# Designing an antibody against a phage head completion protein

The target was a phage head completion protein from Eubacteriales.

Target sequence: MRLRNLKAYTLYKAKYVLDDERNQVLDGYEEIAHIYADIQPCKGEVKVQLYGKEITKYLTVYMNIQEGVEEGLYIEANGKYYEIQAIEKWQTHMRFDIKVVV

Starting antibody Fv, with its heavy (HC) and light (LC) chains each numbered sequentially: VH: EVQLQQPGPVLVKPGPSVKISCKASGFTFIDYEMHWVKQSHGKSLEWIGLVRPKYGQTYYNQQFKGKATLTVDTSSSTAYMDLNSLTSEDSAVYYCTRLDRRTHNLAVWGTGTTVTVSS VL: QIVLTQSPALMAASPGEKVTITCSVSSSVNSKPFHWYQQKSETSPKPWIYGASNLASGVPVRFSGSGSGTSYSLTISSMEAEDAATYYCQQTDMLPDTFGGGTKLEIK

Backbone model:
């Protein structure tokens, strides 16, 4: 399988701190890896059935398999953070949707 | 101190191959992308490709596919570039470099290896 | 691939002069993966500016960088003799990484 138009992106994990009441509160994002991926608008009949009108909040990521890329981590693209959804893996490639964080 | 050591100048004949080493020290080798850059006659820089030492994953500039092969030996913290089918157009200075994970620039450069392919 | 075009290719400046070097990018790139290098004769390139505007360690404050999208620049507020060198821009936003053709800056 050939991947084209690979761009550089940064993989993050959410960073949490405790407030005065010992609740975990989001304190930003910590860079954990550099990745190369082709990120496209989420589209297609299956995705429309899955997400409906919210499909515009999603992008689809294509990349080579890389250890440490997991559901629940974040990718920064175009000044926005996106949360990684369920990951589909083949022998050499992975594909997953990412959802914008508001 | 972070260092990338490359061999000194090499003179080779057209046809066979040459393998250039890049010995890393002062950092955890498997944690950093290693990049290779060609500079012909003190002119523009050309990106050859990168290797990730942990699993040997590579990305090549299309212009160098089939010409360059990037490998690593993690036990010796050494990256290698093999240039095959040498011609005079391969005469250049070749640098290994380390990508900085936070700044995303080529923050550490080797001293360069001048390859001269003579007829 | 993304083509970077530096302008001018060659220039000279007197001590104290303001110098501006530009880099035009064939398609819009993010500024974080945009960088500058300084190279003097017979030495390896040195990191100079990263993320379009951040000075690398040891770079004098008379240097600055700016830009976004398709237009980036490196500025020296007051030229000094030690600034004579070749400067290269680089994008690392999209593979393959690409460099500008260089701007050779000479002292008058």
């Amino acid at each position: 399988m050939r991947l084209r138009n690979l761009k550089a992106y940064t993989l993050y994990k959410a960073k949490y701190v405790l407030d005065d009441e010992r609740n975990q509160v989001l304190d930003g994002y910590e860079e954990i890896a550099h990745i190369y991926a082709d990120i496209q608008p989420c589209k297609g009949e299956v995705k429309v059935q899955l997400y409906g009108k919210e499909i515009t909040k999603y992008l689809t990521v294509y990349m080579n398999i890389q250890e440490g890329v997991e559901e629940g981590l974040y990718i920064e693209a175009n000044g926005k953070y996106y949360e990684i959804q369920a990951i589909e893996k083949w022998q050499t490639h992975m594909r997953f949707d990412i959802k914008v964080v508001v | 101190e972070v260092q990338l050591q490359q061999p000194g100048p090499v003179l080779v004949k057209p046809g066979p191959s040459v393998k250039i080493s890049c010995k890393a020290s002062g950092f955890t080798f498997i944690d950093y992308e290693m990049h290779w850059v060609k500079q012909s006659h003190g002119k523009s820089l050309e990106w050859i490709g990168l290797v990730r030492p942990k699993y040997g994953q590579t990305y090549y500039n299309q212009q160098f596919k089939g010409k360059a092969t990037l490998t690593v030996d993690t036990s010796s913290s050494t990256a290698y570039m093999d240039l095959n089918s040498l011609t005079s157009e391969d005469s250049a200075v070749y640098y290994c470099t380390r990508l900085d994970r936070r700044t995303h620039n080529l923050a550490v450069w080797g001293t360069g290896t001048t390859v001269t392919v003579s007829s | 691939q993304i083509v970077l075009t530096q302008s001018p290719a060659l220039m000279a400046a007197s001590p104290g002069e303001k110098v501006t070097i530009t880099c035009s990018v064939s398609s819009s790139v993010n500024s974080k993966p945009f960088h500058w290098y300084q190279q003097k004769s017979e030495t390896s390139p040195k990191p100079w500016i990263y993320g379009a505007s951040n000075l690398a360690s040891g770079v004098p404050v008379r240097f600055s960088g700016s830009g976004s999208g398709t237009s980036y620049s490196l500025t020296i507020s007051s030229m000094e003799a030690e600034d004579a060198a070749t400067y290269y821009c680089q994008q690392t936003d999209m593979l393959p990484d690409t460099f500008g053709g260089g701007t050779k800056l000479e002292i008058k």

All structures and binding outcomes here were predicted by computer, not measured.

## The third loops and the second HC loop

The first candidate changed LC aspartate 93 to serine, and the binder's predicted hold on the target loosened. Neither the starting design nor this candidate could be placed reliably on the target, so no contacts explained the difference. The starting design remained the parent, the best design so far and the basis for the next change.

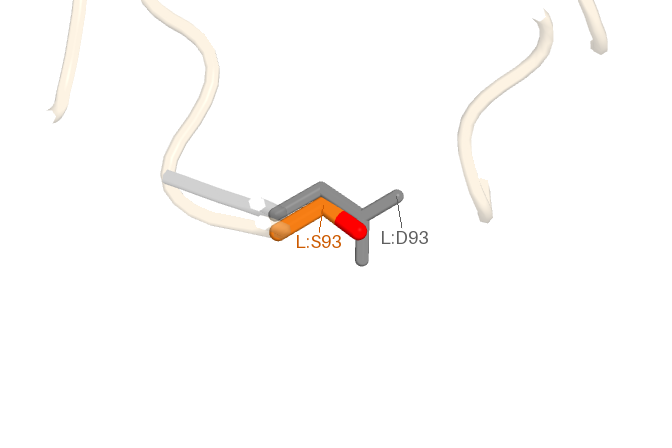
LC aspartate 93 to serine, with the old binder overlaid on the new pose and no target residue near enough to draw; close-ups show old side chains in gray, new ones in orange and target residues in blue. Here and below, any dashes link polar atoms that lie close in one sampled model; some don't hold up in repeat predictions, and the text doesn't count them.

What changing HC histidine 104 to arginine did to predicted binding was strengthen it. The binder now had a credible pose, in which Arg104, in CDR-H3, hydrogen bonded to the backbone of target Ala8 and lay against target Ala8 and His34. Arginine's long reach and hydrogen-donating tip may have helped it anchor on these strand residues. This candidate became the parent.

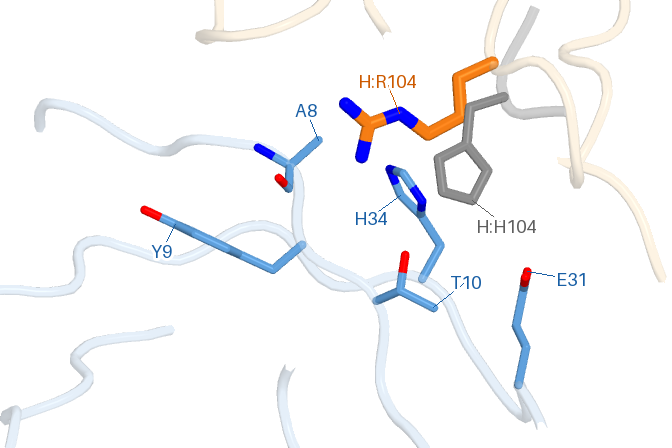
HC histidine 104 to arginine, with target Ala8, Tyr9, Thr10, Glu31 and His34.

Where HC tyrosine 55 was changed to arginine, predicted affinity fell sharply. Tyr55, in CDR-H2, had rested against target Glu67, and without it the binder had no reliable pose. A positive charge beside a glutamate looks attractive on paper, but the broad tyrosine ring apparently offered something a flexible, charged chain could not. Tyr55 stayed.

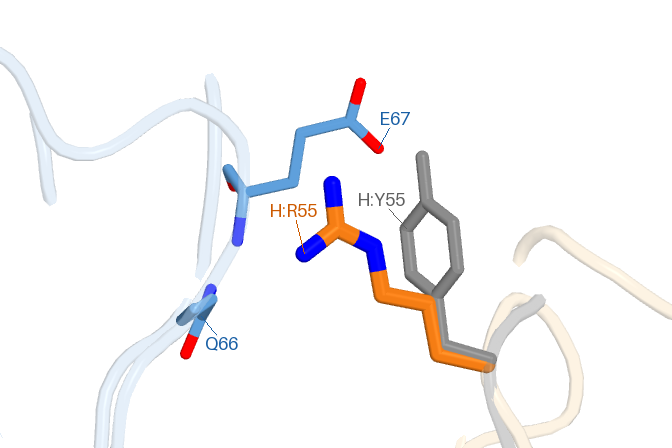
HC tyrosine 55 to arginine, overlaid on the parent's pose, with target Gln66 and Glu67.

The binder was next altered by two changes, LC proline 33 to methionine and LC leucine 95 to isoleucine. What followed for predicted binding was enhancement. In CDR-L1, Pro33 had made no lasting contact, while Met33 grazed target Ala8. In CDR-L3, Ile95 kept leucine's backbone hydrogen bond with target Leu6 and its contact with target Tyr36, though it no longer nestled against Leu6 in this model. These small shifts did not clearly explain the gain, and neither change was tested alone. Both went into the new parent.

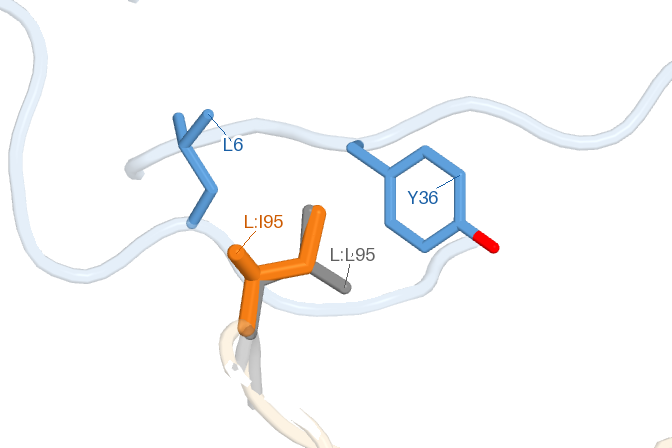
LC leucine 95 to isoleucine, with target Leu6 and Tyr36.

Changing HC arginine 101 to proline together with HC arginine 104 to phenylalanine rendered the binder, by prediction, less potent at binding than the parent. Arg101 had only brushed target Glu31, and Pro101 brushed Glu31 and His34. Arg104, which in this parent hydrogen bonded to target His34, gave way to a ring lying against target Ala8, His34 and Tyr36. Wider nonpolar contact may have been a poor trade for a polar anchor, but the two changes could not be separated. Neither was kept.

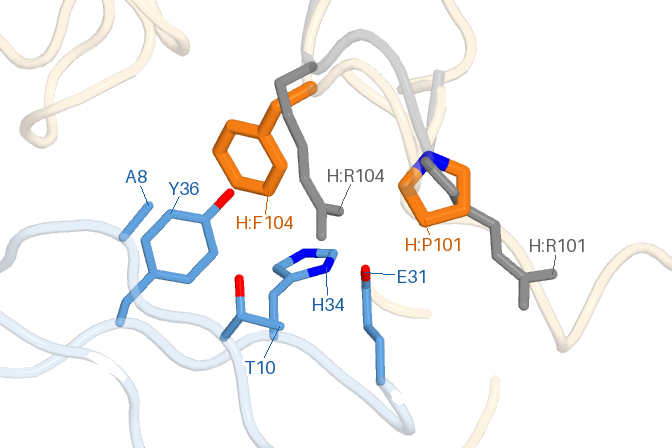
HC arginine 104 to phenylalanine and arginine 101 to proline, with target Ala8, Thr10, Glu31, His34 and Tyr36.

For LC aspartate 93 to histidine, the predicted call was worse. Asp93, in CDR-L3, had formed a salt bridge with target Lys7 and a backbone hydrogen bond with target Ala8. Histidine kept the backbone bond but merely leaned on the lysine, and closer contact between LC Met33 and target Ala8 did not compensate. Serine had also removed this negative charge and also fared worse, which suggested that the charge mattered. Asp93 stayed.

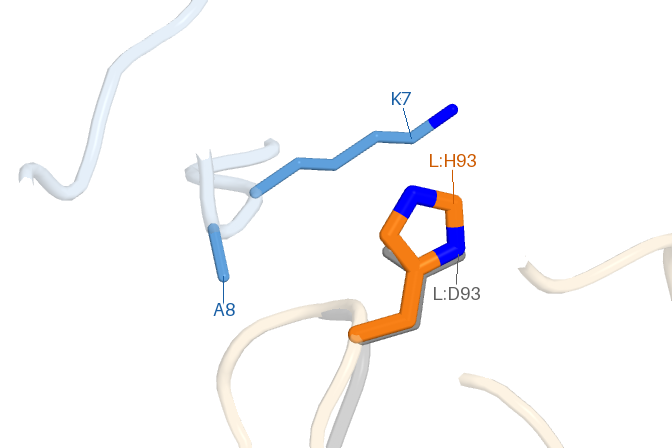
LC aspartate 93 to histidine, with target Lys7 and Ala8.

## Around target Tyr36, His34 and the Gln66 loop

With HC leucine 50 changed to tryptophan, the binder's predicted hold loosened greatly. Leu50, in CDR-H2, had sat against target Tyr36, and the candidate could no longer be placed with confidence. Tryptophan is hydrophobic too, but its rigid double ring probably needed more room than this spot allowed. The parent kept its leucine.

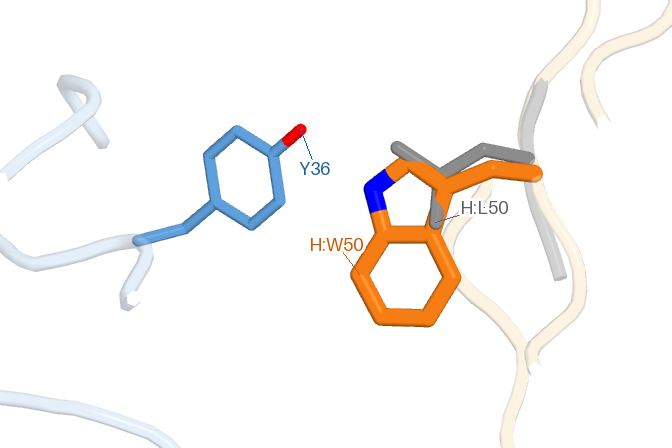
HC leucine 50 to tryptophan, overlaid on the parent's pose, with target Tyr36.

Changing HC glutamine 57 to tyrosine left predicted binding about as it was. Gln57, in CDR-H2, had skimmed target Asn64, Ile65 and Gln66, whereas Tyr57 pressed against them and hydrogen bonded to the Ile65 backbone. HC Tyr59 also gained a hydrogen bond to target Asn64, and HC Tyr55 shifted from target Glu67 to Gln66. The interface looked richer without scoring better, perhaps because polar groups must give up water to make such contacts. The change was not carried forward.

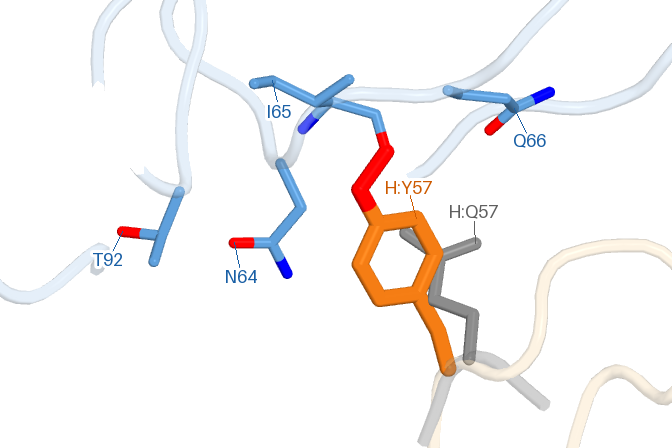
HC glutamine 57 to tyrosine, with target Asn64, Ile65, Gln66 and Thr92.

Where HC arginine 52 was changed to tyrosine along with HC arginine 101 to proline, predicted affinity was roughly preserved. Arg52, in CDR-H2, had hydrogen bonded to target Gln66 and the backbone of target His34 while lying against target Tyr36. Tyr52 only grazed His34. However, Pro101 made a backbone hydrogen bond to His34, HC Arg104 gained a bond to Tyr36, and HC Tyr55 settled against Gln66. These gains may have offset the losses, though the share of each change was unknown. The parent stood.

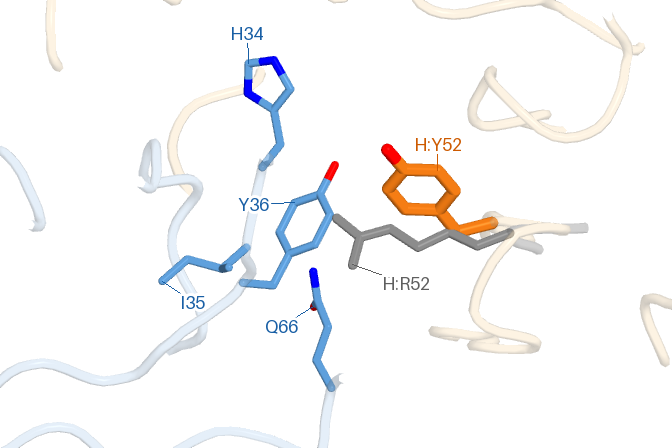
HC arginine 52 to tyrosine, with target His34, Ile35, Tyr36 and Gln66.

The binder was then changed at HC arginine 104 alone, to tyrosine, and predicted binding was impaired. Like arginine, Tyr104 touched and hydrogen bonded to target His34, and it added a bond to target Thr10, so lost contacts did not explain the result. Histidine, phenylalanine in its paired change, and tyrosine had all trailed arginine here, hinting that the site preferred a flexible, positively charged chain to a ring. Arg104 stayed.

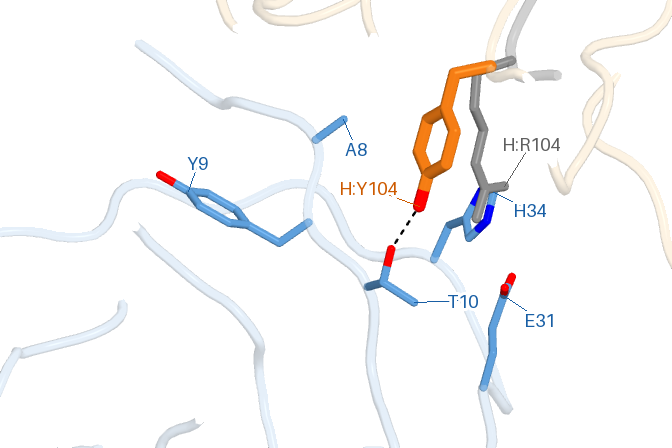
HC arginine 104 to tyrosine, with target Ala8, Tyr9, Thr10, Glu31 and His34.

Changing HC tyrosine 59 to phenylalanine made the binder a more potent one than the parent in the predictions. Both rings, in CDR-H2, lay against target Leu6 and Tyr36, so the change removed only a hydroxyl that had no bonding partner on the target in the parent. A purely nonpolar ring may have suited that patch better. Nearby, HC Gln57 gained a hydrogen bond to target Gln66, and HC Tyr55 moved from target Glu67 to Gln66. This candidate became the parent.

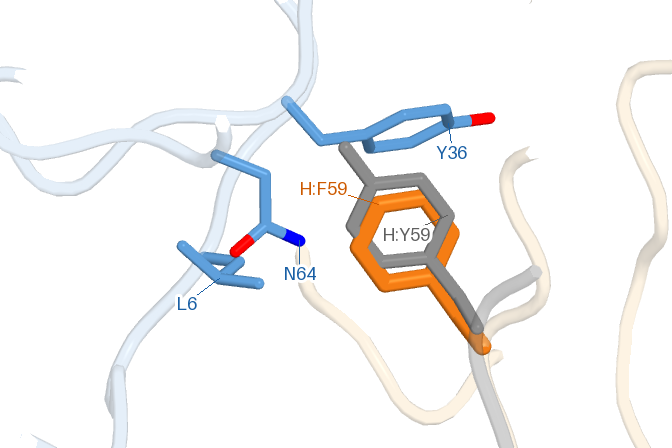
HC tyrosine 59 to phenylalanine, with target Leu6, Tyr36 and Asn64.

For HC arginine 52 to leucine, the predicted call was much worse. Leucine lost arginine's hydrogen bonds to target His34 and Gln66 and its contact with target Tyr36, retaining only a faint touch on Gln66. HC Gln57 lost its bond to Gln66 too, and HC Tyr55 regained contact with target Glu67. A shorter, nonpolar side chain seemingly could not bridge the strand and the loop. The change was dropped.

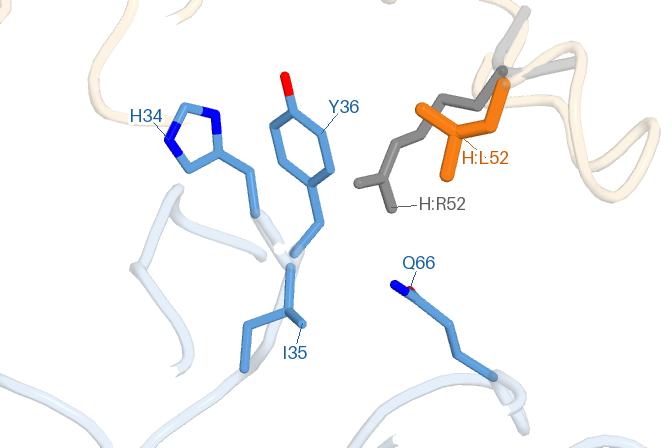
HC arginine 52 to leucine, with target His34, Ile35, Tyr36 and Gln66.

With HC arginine 52 changed to glutamine, the predicted hold loosened, though less than with leucine. Gln52 still lay against target Tyr36 but made neither of arginine's hydrogen bonds. A new bond from HC Gln57 to target Asn64 and a salt bridge from HC Arg101 to target Glu31 did not make up the difference. Size and polarity may both have counted here, since the only replacement to break even was large, polar tyrosine, and that came with a second change. Arg52 stayed.

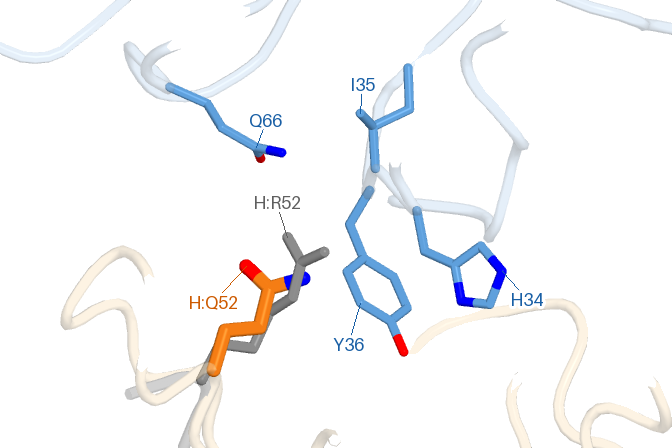
HC arginine 52 to glutamine, with target His34, Ile35, Tyr36 and Gln66.

What changing HC tyrosine 55 to histidine did to predicted binding was weaken it severely. Tyr55 had rested on target Gln66. His55 instead hydrogen bonded to target Glu67, and HC Gln57 lost its bond to Gln66. Together with the arginine result, this suggested that a broad ring covering the loop was worth more than a polar partner for the glutamate. The parent kept Tyr55.

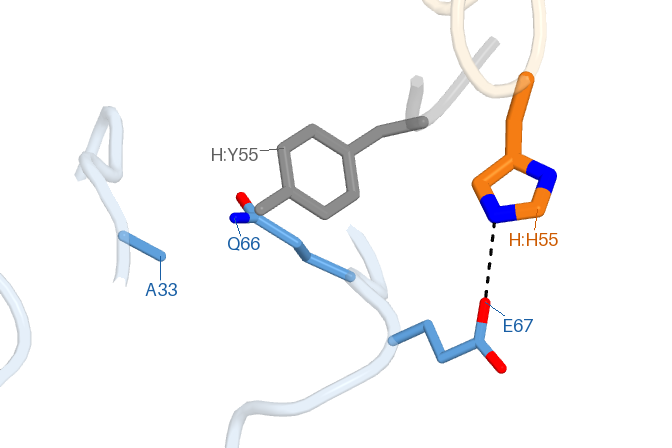
HC tyrosine 55 to histidine, with target Ala33, Gln66 and Glu67.

## CDR-L3 near target Ala8

Where LC threonine 92 was changed to alanine, predicted affinity was essentially preserved. Thr92 had only just reached target Ala8, and Ala92 made no lasting contact, so the side chain probably contributed little. The change was not adopted.

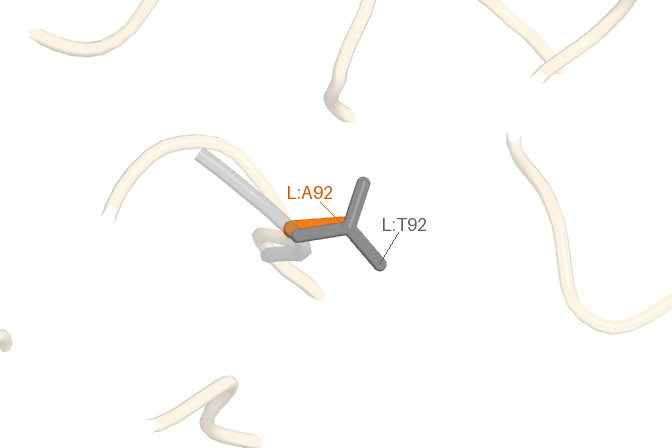
LC threonine 92 to alanine, with no target residue near enough to draw.

## What this target wants

The best design was the candidate that introduced HC Phe59, which also carried HC Arg104, LC Met33 and LC Ile95. It had a confidently modelled interface and was predicted to bind far better than the starting design.

Final sequence: VH: EVQLQQPGPVLVKPGPSVKISCKASGFTFIDYEMHWVKQSHGKSLEWIGLVRPKYGQTFYNQQFKGKATLTVDTSSSTAYMDLNSLTSEDSAVYYCTRLDRRTRNLAVWGTGTTVTVSS VL: QIVLTQSPALMAASPGEKVTITCSVSSSVNSKMFHWYQQKSETSPKPWIYGASNLASGVPVRFSGSGSGTSYSLTISSMEAEDAATYYCQQTDMIPDTFGGGTKLEIK

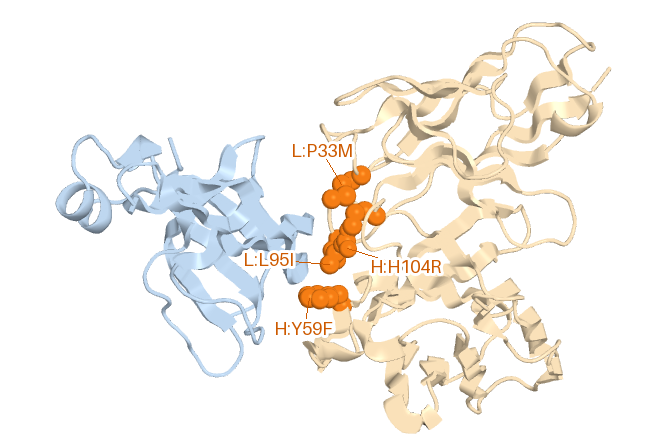
The final complex, with the target in pale blue, the binder in pale orange and side chains that differ from the start as orange spheres.

The modelled interface centered on target Tyr36. The predictions favored surrounding it with modest hydrophobic side chains: HC Leu50, HC Phe59 and LC Ile95, the last two also covering target Leu6. HC Glu33 and HC Arg104 supplied hydrogen bonds to it.

At target His34, they favored long hydrogen bond donors, HC Arg52 and Arg104, alongside the backbone of HC Arg101. Arg52 also reached target Gln66, where HC Tyr55 provided a broad ring and HC Gln57 a hydrogen bond. Target Lys7 was best met by a negative charge at LC Asp93, with LC Met94 lying against target Asn5 and Lys7 and the CDR-L3 backbone pairing with target Leu6 and Ala8.

The predictions disfavored tryptophan's bulk at HC 50, shorter side chains at HC 52, arginine or histidine at HC 55, rings at HC 104 and loss of the charge at LC 93. The changes tried at HC 57 and LC 92 made little difference, and extra contacts alone did not guarantee better predicted binding.